# Reshaping a nanobody against a Pseudomonas MFS transporter permease

The surface this nanobody covers on a Pseudomonas MFS transporter permease is mostly helical, with greasy side chains bordered by charged residues and short loops. All structures and outcomes here are computed predictions, unverified by experiment.

Target: MTENLFATPTANLEVTPQTTPEFYVVSERKLFILSVLSWGLYMYIWSYKHWSNYKKATQDDIWPWARGLLCIFFVHKLYRRADHQIRITGRSYIFDYEQWATMLVVITVVAHIVDRMSDHIENMAALAAWLFIAIPLRAYLMQKGQAMLNFAAGDAEGATNSRFNFGNYLIMAPGIALWGVMLYITLRSYF

Starting nanobody: QVQLVESGGGSVQPGESLRLSCQASGRSVAYIPVAWYRQAPGKQRELVARIGILGITEYGDSAWGRFTISRDNTRNTVYLQMTSLNVEDTAVYYCNGEYVRLGGGPWLEFYWGRGTQVTVSS

Co-folded model of the target and the binder:
Amino acid sequence: MTENLFATPTANLEVTPQTTPEFYVVSERKLFILSVLSWGLYMYIWSYKHWSNYKKATQDDIWPWARGLLCIFFVHKLYRRADHQIRITGRSYIFDYEQWATMLVVITVVAHIVDRMSDHIENMAALAAWLFIAIPLRAYLMQKGQAMLNFAAGDAEGATNSRFNFGNYLIMAPGIALWGVMLYITLRSYF
Amino acid sequence: QVQLVESGGGSVQPGESLRLSCQASGRSVAYIPVAWYRQAPGKQRELVARIGILGITEYGDSAWGRFTISRDNTRNTVYLQMTSLNVEDTAVYYCNGEYVRLGGGPWLEFYWGRGTQVTVSS
Repeated sequence: MTENLFATPTANLEVTPQTTPEFYVVSERKLFILSVLSWGLYMYIWSYKHWSNYKKATQDDIWPWARGLLCIFFVHKLYRRADHQIRITGRSYIFDYEQWATMLVVITVVAHIVDRMSDHIENMAALAAWLFIAIPLRAYLMQKGQAMLNFAAGDAEGATNSRFNFGNYLIMAPGIALWGVMLYITLRSYF
Repeated sequence: QVQLVESGGGSVQPGESLRLSCQASGRSVAYIPVAWYRQAPGKQRELVARIGILGITEYGDSAWGRFTISRDNTRNTVYLQMTSLNVEDTAVYYCNGEYVRLGGGPWLEFYWGRGTQVTVSS
């Protein structure tokens, strides 16, 4: 199970299945949809799942639930670990993970600030435009980071987790309803 | 917190006109829909007129052709000009504002004024 770090870099690496994958694998499409339909809340679950898999694989004494809840503080560390895993297995992946992690953290922090200030913003069109842009942008940034995480896990397409399950529908159904309400309220207010 | 204060109600004779005012505080009428509703004794509250953010107006069946709703953003006030009043227009007239709150998801909230009495009698 443990990879020998002193093996030759180009050696025929034995494809030894980890009993517990170190990264959470999800297709980019599935992650994008879940992120948008959860209004960005899936980021907490996404972080939790990554760090839970890390704990199971490494037996490191961490609290995955805390890293899920405080996800913005652990995005850079997560991406750095994926980059390290790619490089020690002799592979390469062209992705500026520091910049992309920073962009994800910044948009997430800005979104929280705007949400807290929303009662002081009278221009409802500006708030609606912000939401219709910021939520998909945040989902897109997560999606691009996930592409590297999938590659690090050995499943670049995320094929092992590309279909929605019942729990995903429980998140998506309320989210679709809230997007519908937002659209209705916006249209009703103007017309 | 948003407050709506109606004024301009009173007693008039049939065929006369009144102008009701709804002054808002706490929020600008430029960014919310505002409506006038009325409730006659023993009847349900009904829409009289509504003005949306873009200035598009909507009138209830009883008000059509006789009443005009308008907005003055500089005074933060919405007006209802009522003409050709008849005894069936006797009611308490309420101002209503509609807002979106985003905390915990988009919710539509309604705020009501205290109402102003309009009485049409000979």

Numbering runs sequentially along each chain. Each mutant is built on, and compared with, the best design so far: the incumbent.

## Gly52Thr

Problem: Is the Gly52Thr mutant predicted to hold the target as well as before?

Solution: Yes, even better, and it becomes the incumbent. In CDR2, glycine only grazes the target's Ser189 and Tyr190. Threonine hydrogen-bonds to the Tyr190 backbone and packs against Tyr190 and Phe191. Its hydroxyl and methyl plausibly suit a site combining exposed backbone with aromatic rings.

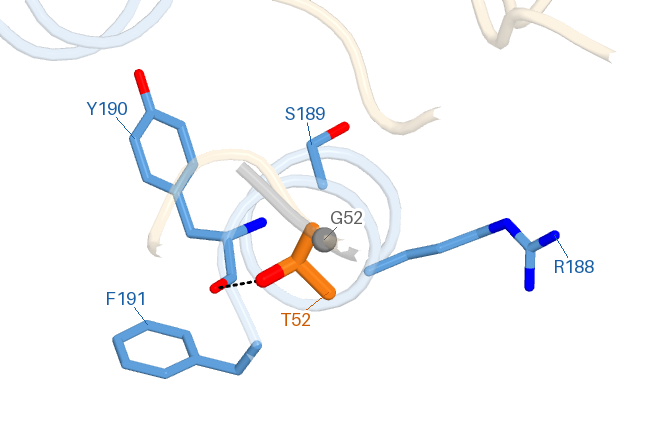
Gly52Thr beside the target's Tyr190 and Phe191, with the old residue gray, the new one orange and target residues blue. Dashes in these pictures mark polar contacts in a single prediction; the discussion ignores those that don't recur across predictions.

## Ser28Arg + Leu102Ile + Pro106Ala

Problem: Does Ser28Arg + Leu102Ile + Pro106Ala make the binder less effective?

Solution: No, predicted binding is similar, so the incumbent stays. In CDR1, Arg28 keeps its backbone hydrogen bond to the target's Glu122 and adds packing. In CDR3, Ile102 and Ala106 cover less hydrophobic surface, perhaps offset by new bonds from Arg101 and Gly104 to the target's Asp119 and Asp115.

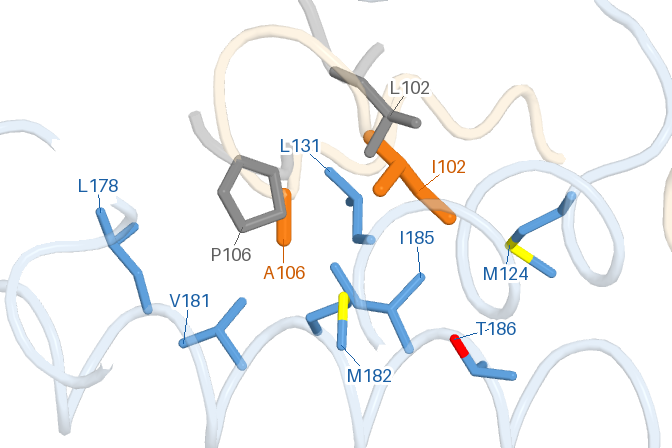
Leu102Ile and Pro106Ala near the target's Met124, Val181 and Met182.

## Ser28Arg + Gly104Met

Problem: Is Ser28Arg + Gly104Met a help, a hindrance or neither?

Solution: Neither, in the model, and it is dropped. Arg28 loses serine's backbone bond to the target's Glu122, while Arg101 gains a salt bridge to the target's Asp119. Met104, replacing an unengaged CDR3 glycine, just brushes the target's Leu178.

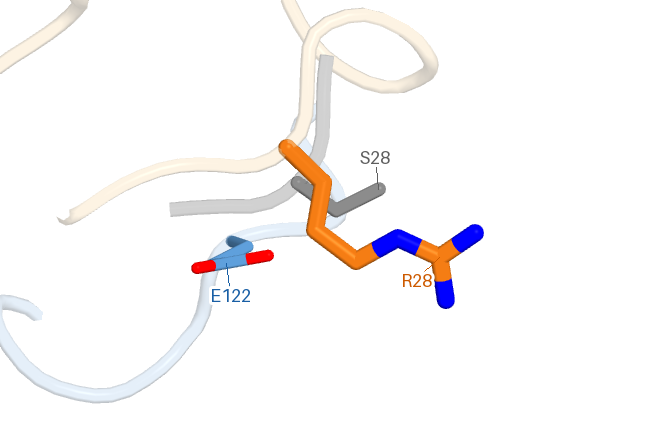
Ser28Arg beside the target's Glu122.

## Arg27Ser + Arg50Lys + Thr52Ser

Problem: Should Arg27Ser + Arg50Lys + Thr52Ser be avoided?

Solution: Yes, predicted binding drops. Ser52 preserves threonine's contacts, so suspicion falls on the lost arginines. CDR1's Ser27 gives up a hydrogen bond to the target's Asp119 backbone. CDR2's Lys50 remains near the like-charged target Arg188, without the backbone bond and packing that probably compensated.

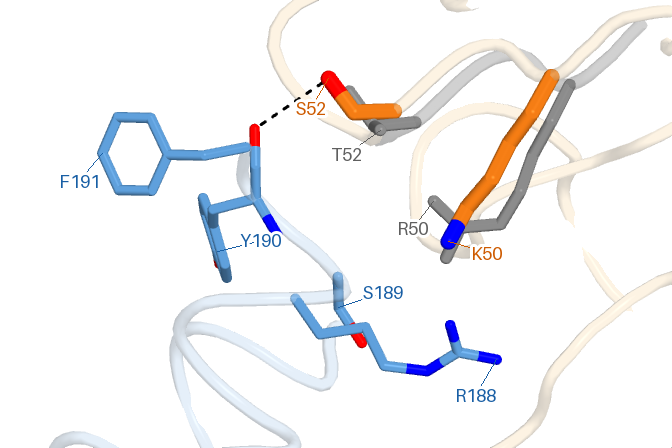
Thr52Ser and Arg50Lys along the target's Arg188 to Phe191.

## Glu58Ile

Problem: Is Glu58Ile likely to make the binder stickier?

Solution: No, predicted binding is unchanged, and the incumbent stands. This CDR2 glutamate has no stable contact, and isoleucine only skims the target's Phe191, probably burying too little to matter.

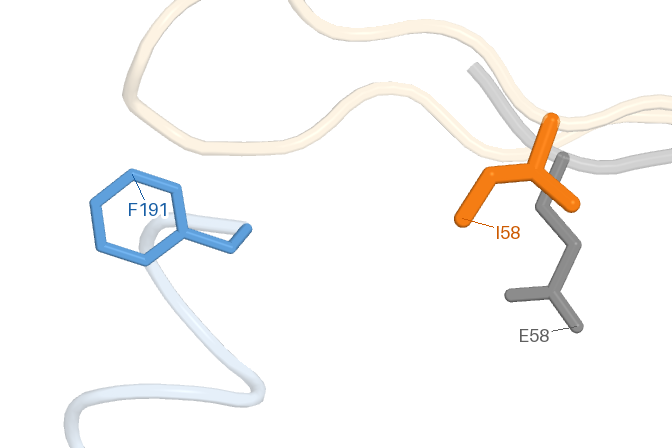
Glu58Ile near the target's Phe191.

## Tyr99Lys + Leu102Ile

Problem: What would you anticipate from Tyr99Lys + Leu102Ile?

Solution: A predicted improvement, and both replacements carry forward. In CDR3, Tyr99 scarcely reaches the target's Asp119, whereas positively charged lysine forms a salt bridge with it. Ile102 keeps only the target's Met182 from leucine's broad packing. The bridge is the likelier benefit, though neither replacement is tested alone.

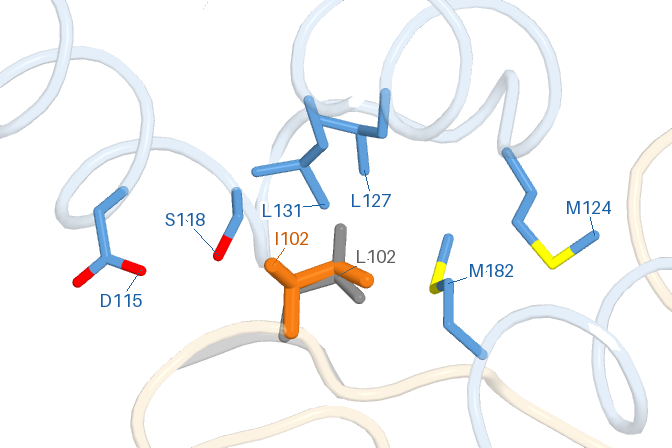
Leu102Ile among the target's Met124, Leu127, Leu131 and Met182.

## Lys99Pro + Ile102Leu

Problem: Is the Lys99Pro + Ile102Leu mutant expected to hold on as well as before?

Solution: No, far less well, and the model cannot place it reliably. Leu102 served in earlier designs, making Pro99 the stronger suspect. Proline cannot form a salt bridge with the target's Asp119 and may distort CDR3.

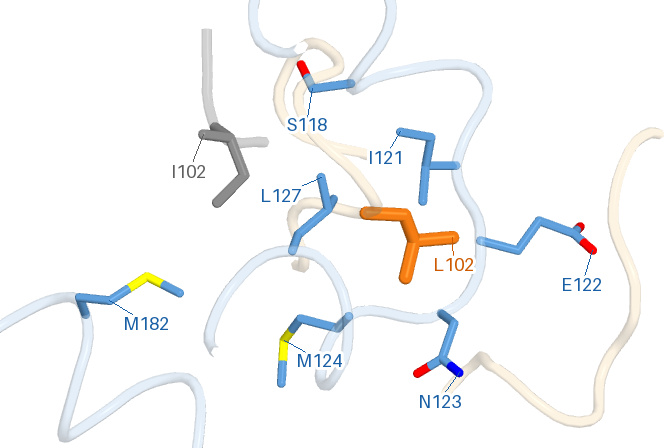
Ile102Leu, overlaid on the earlier design's pose, near the target's Met124 and Met182.

## Ser28Arg

Problem: Does Ser28Arg alone make the binder less effective?

Solution: Yes, the prediction is far worse, with no trustworthy binding arrangement. Ser28 bonds to the target's Glu122 through its backbone, and the contacts do not explain this collapse. Two earlier mutants tolerated arginine here, so its effect may depend on the surrounding sequence.

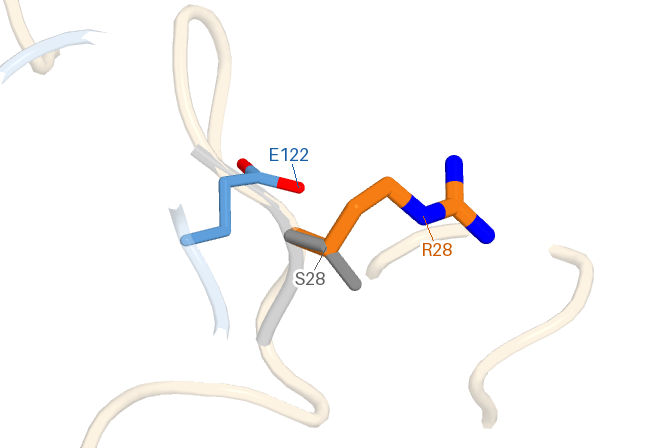
Ser28Arg, overlaid on the earlier design's pose, beside the target's Glu122.

## Glu58Lys

Problem: Does Glu58Lys help, hinder or do neither?

Solution: Neither, by prediction, so glutamate stays. Lysine, like isoleucine, merely grazes the target's Phe191. Tolerance of a charge reversal suggests that this position lies outside the working interface.

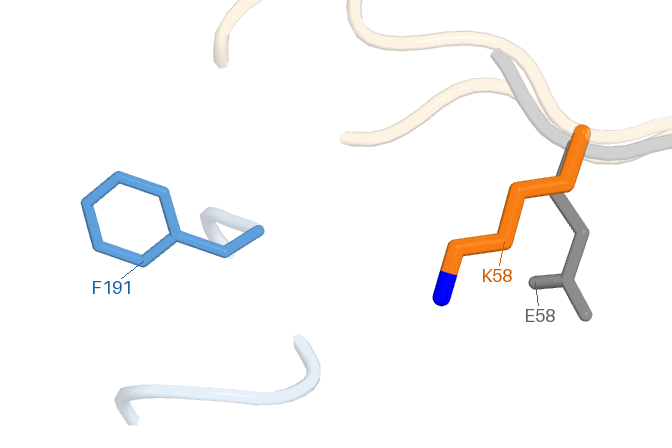
Glu58Lys near the target's Phe191.

## Gly103Ser + Gly104Met

Problem: Should Gly103Ser + Gly104Met be avoided?

Solution: Not necessarily: it is predicted to be neutral, and the incumbent remains. At the CDR3 tip, Ser103 brushes the target's Asp115 and Ser118 just as glycine does. Met104 hardly reaches Asp115, so neither side chain finds a firm partner.

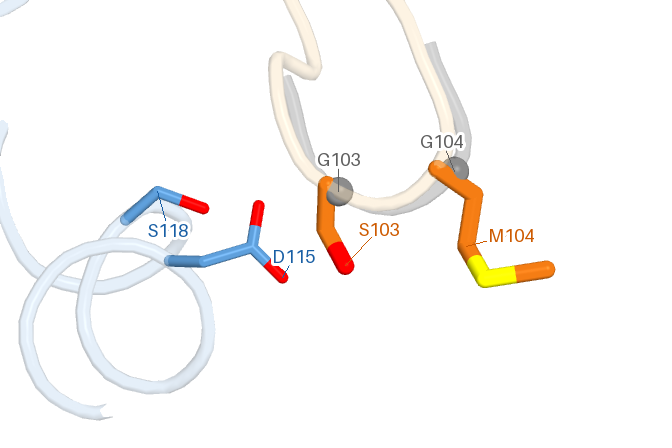
Gly103Ser and Gly104Met near the target's Asp115 and Ser118.

## Leu54Ile + Pro106Gly

Problem: Is Leu54Ile + Pro106Gly likely to make the binder stickier?

Solution: No, it is predicted to be less sticky. CDR2's Ile54 retains leucine's contacts. Gly106, however, gives up proline's packing against the target's Trp39, Leu178, Val181 and Met182, and the salt bridges from binder Arg27 and Lys99 vanish. Glycine may leave CDR3 too loose.

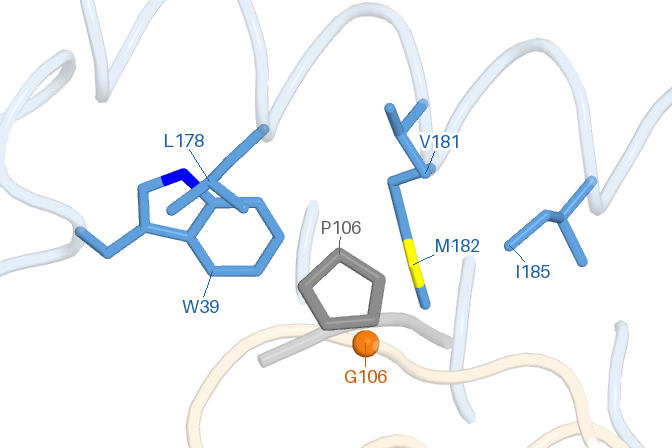
Pro106Gly facing the target's Trp39, Leu178, Val181 and Met182.

## Thr52Pro + Gly103Pro

Problem: What would you expect from Thr52Pro + Gly103Pro?

Solution: A predicted decline. Pro103 stays as marginal as glycine, while Pro52, lacking a hydroxyl, loses the bond to the target's Tyr190. Binder Leu54 and Gly55 gain backbone bonds there, but Leu54 and Ile56 release the target's Phe191, apparently a poor trade.

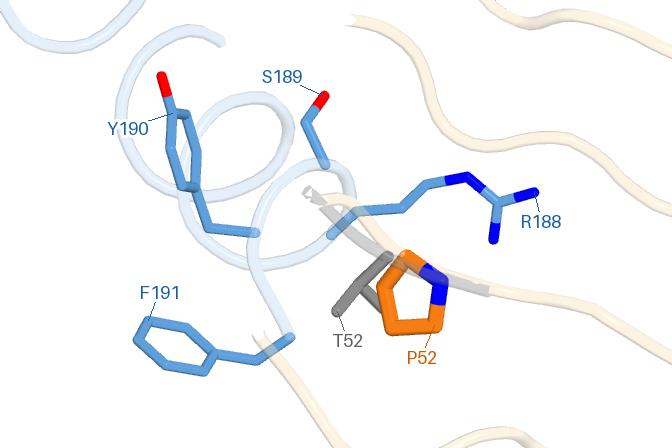
Thr52Pro beside the target's Tyr190 and Phe191.

## Ser28Asn + Gly103Asn

Problem: Is the Ser28Asn + Gly103Asn mutant predicted to hold on as well as before?

Solution: Yes, about as well, without displacing the incumbent. Asn28 keeps the backbone bond to the target's Glu122. Asn103 adds packing on the target's Asp115 and a backbone bond to Ser118, yet these contacts bring no evident gain.

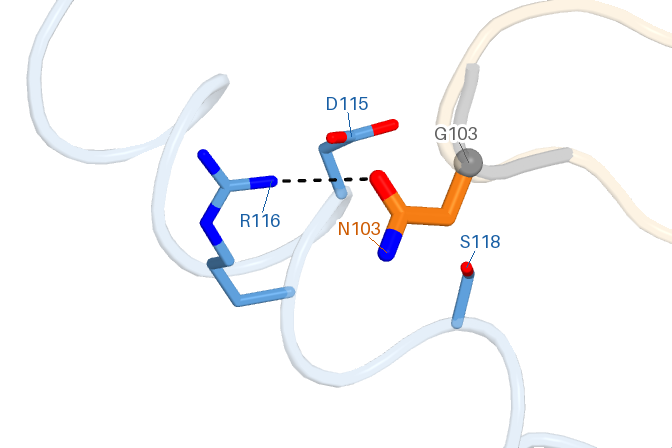
Gly103Asn near the target's Asp115 and Ser118.

## Gly103Ser + Gly104Met + Pro106Ala

Problem: Does Gly103Ser + Gly104Met + Pro106Ala make the binder less effective?

Solution: No, it is predicted to be more effective, and becomes the incumbent. Ser103 now hydrogen-bonds to the target's Asp115, and Met104 packs against its Trp39 and Leu41. Ala106 trades proline's wider contacts for the target's Met182 and Ile185.

The first two replacements were neutral as a pair, so Pro106Ala makes the difference in this setting. Removing proline's rigid ring may let its neighbors reach their partners.

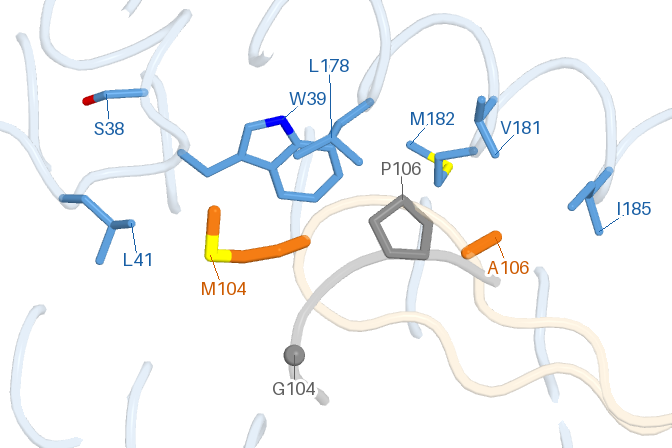
Pro106Ala and Gly104Met near the target's Trp39, Leu41, Met182 and Ile185.

## Ile102Leu + Gly105Phe + Trp107Gly

Problem: What is the verdict on Ile102Leu + Gly105Phe + Trp107Gly?

Solution: A predicted hindrance. Leu102 adds contact with the target's Ala128, but Phe105 finds no lasting partner and Gly107 loses tryptophan's packing on the target's Leu178. Binder Ser103, Met104 and Ala106 each lose a contact, suggesting that the CDR3 tip shifts.

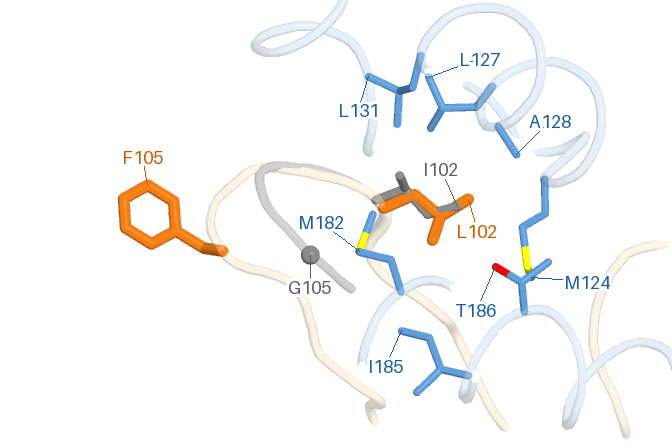
Ile102Leu and Gly105Phe near the target's Met124, Ala128 and Met182.

## Tyr31Trp + Ile53Leu + Leu54Asn

Problem: Should Tyr31Trp + Ile53Leu + Leu54Asn be avoided?

Solution: Yes, modelled binding falls. CDR1's Trp31 and CDR2's Leu53 keep their predecessors' contacts. Polar Asn54 gains a hydrogen bond to the target's Tyr190 backbone but loses Phe191, whose ring probably prefers a greasy neighbor.

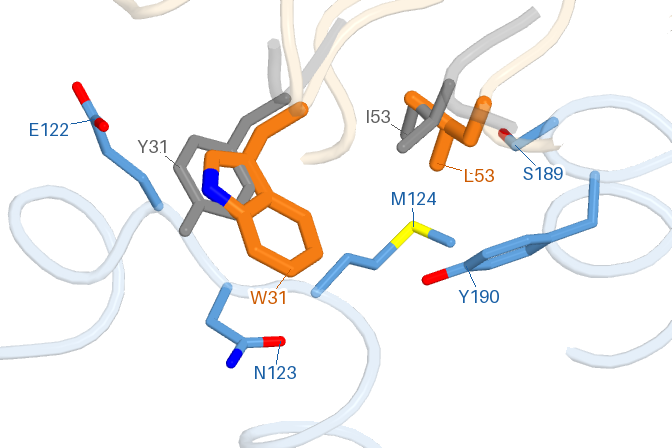
Ile53Leu and Tyr31Trp near the target's Glu122, Asn123, Ser189 and Tyr190.

## Arg27His + Ile102Trp + Ala106Phe

Problem: Is Arg27His + Ile102Trp + Ala106Phe likely to make the binder stickier?

Solution: No, predicted binding weakens. Trp102 covers more of the target, and Phe106 reaches the target's Trp39 as Met104 loses it. But His27 forfeits arginine's bonds to the target's Asp119 and Glu122, and binder Lys99 and Ser103 lose theirs too. Extra bulk and a new Arg101 salt bridge apparently cannot compensate.

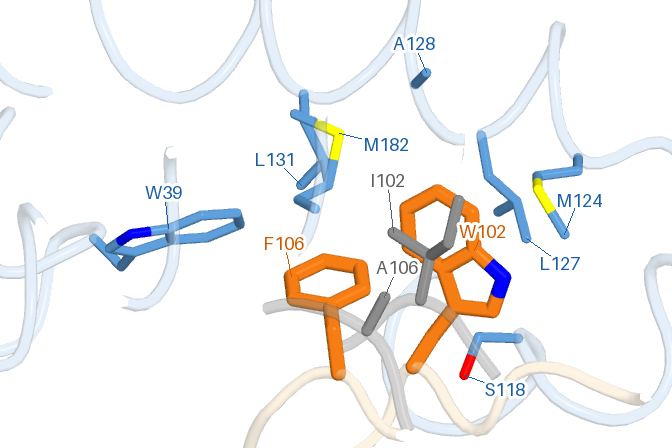
Ile102Trp and Ala106Phe among the target's Trp39, Met124, Leu127 and Met182.

## What the target wants

The best design carries Gly52Thr + Tyr99Lys + Leu102Ile + Gly103Ser + Gly104Met + Pro106Ala. It is predicted to bind far better than the start, with moderate confidence in the interface.

Final nanobody: QVQLVESGGGSVQPGESLRLSCQASGRSVAYIPVAWYRQAPGKQRELVARITILGITEYGDSAWGRFTISRDNTRNTVYLQMTSLNVEDTAVYYCNGEKVRISMGAWLEFYWGRGTQVTVSS

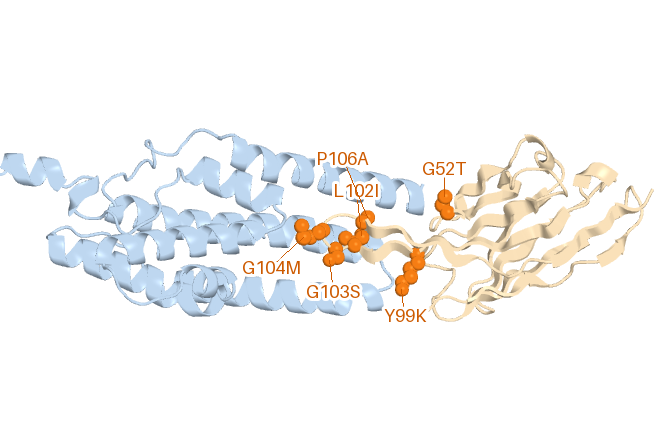
The final complex, with the target pale blue, the binder pale orange and the changed side chains as orange spheres.

The predictions favor complementary charges: binder Arg27 and Lys99 facing the target's Glu122 and Asp119, and binder Glu98 facing its Arg188, whose backbone Arg50 also holds. In CDR2, they favor a small hydroxyl-bearing residue at 52 to bond with the target's Tyr190 backbone, plus aliphatic side chains at 53, 54 and 56 against Tyr190 and Phe191.

In CDR3, they favor hydrophobic Val100, Ile102 and Trp107 against the target's greasy surface, with Ser103, Met104 and a small Ala106 working together. Position 58 appears indifferent.

Changes to avoid, mostly inferred from combined replacements, include removing Arg27, Arg50 or Trp107, proline at 52 or 99, asparagine at 54, glycine at 106, and bulky aromatics at 102, 105 or 106. Arginine at 28 is risky once Lys99 and Ile102 are in place.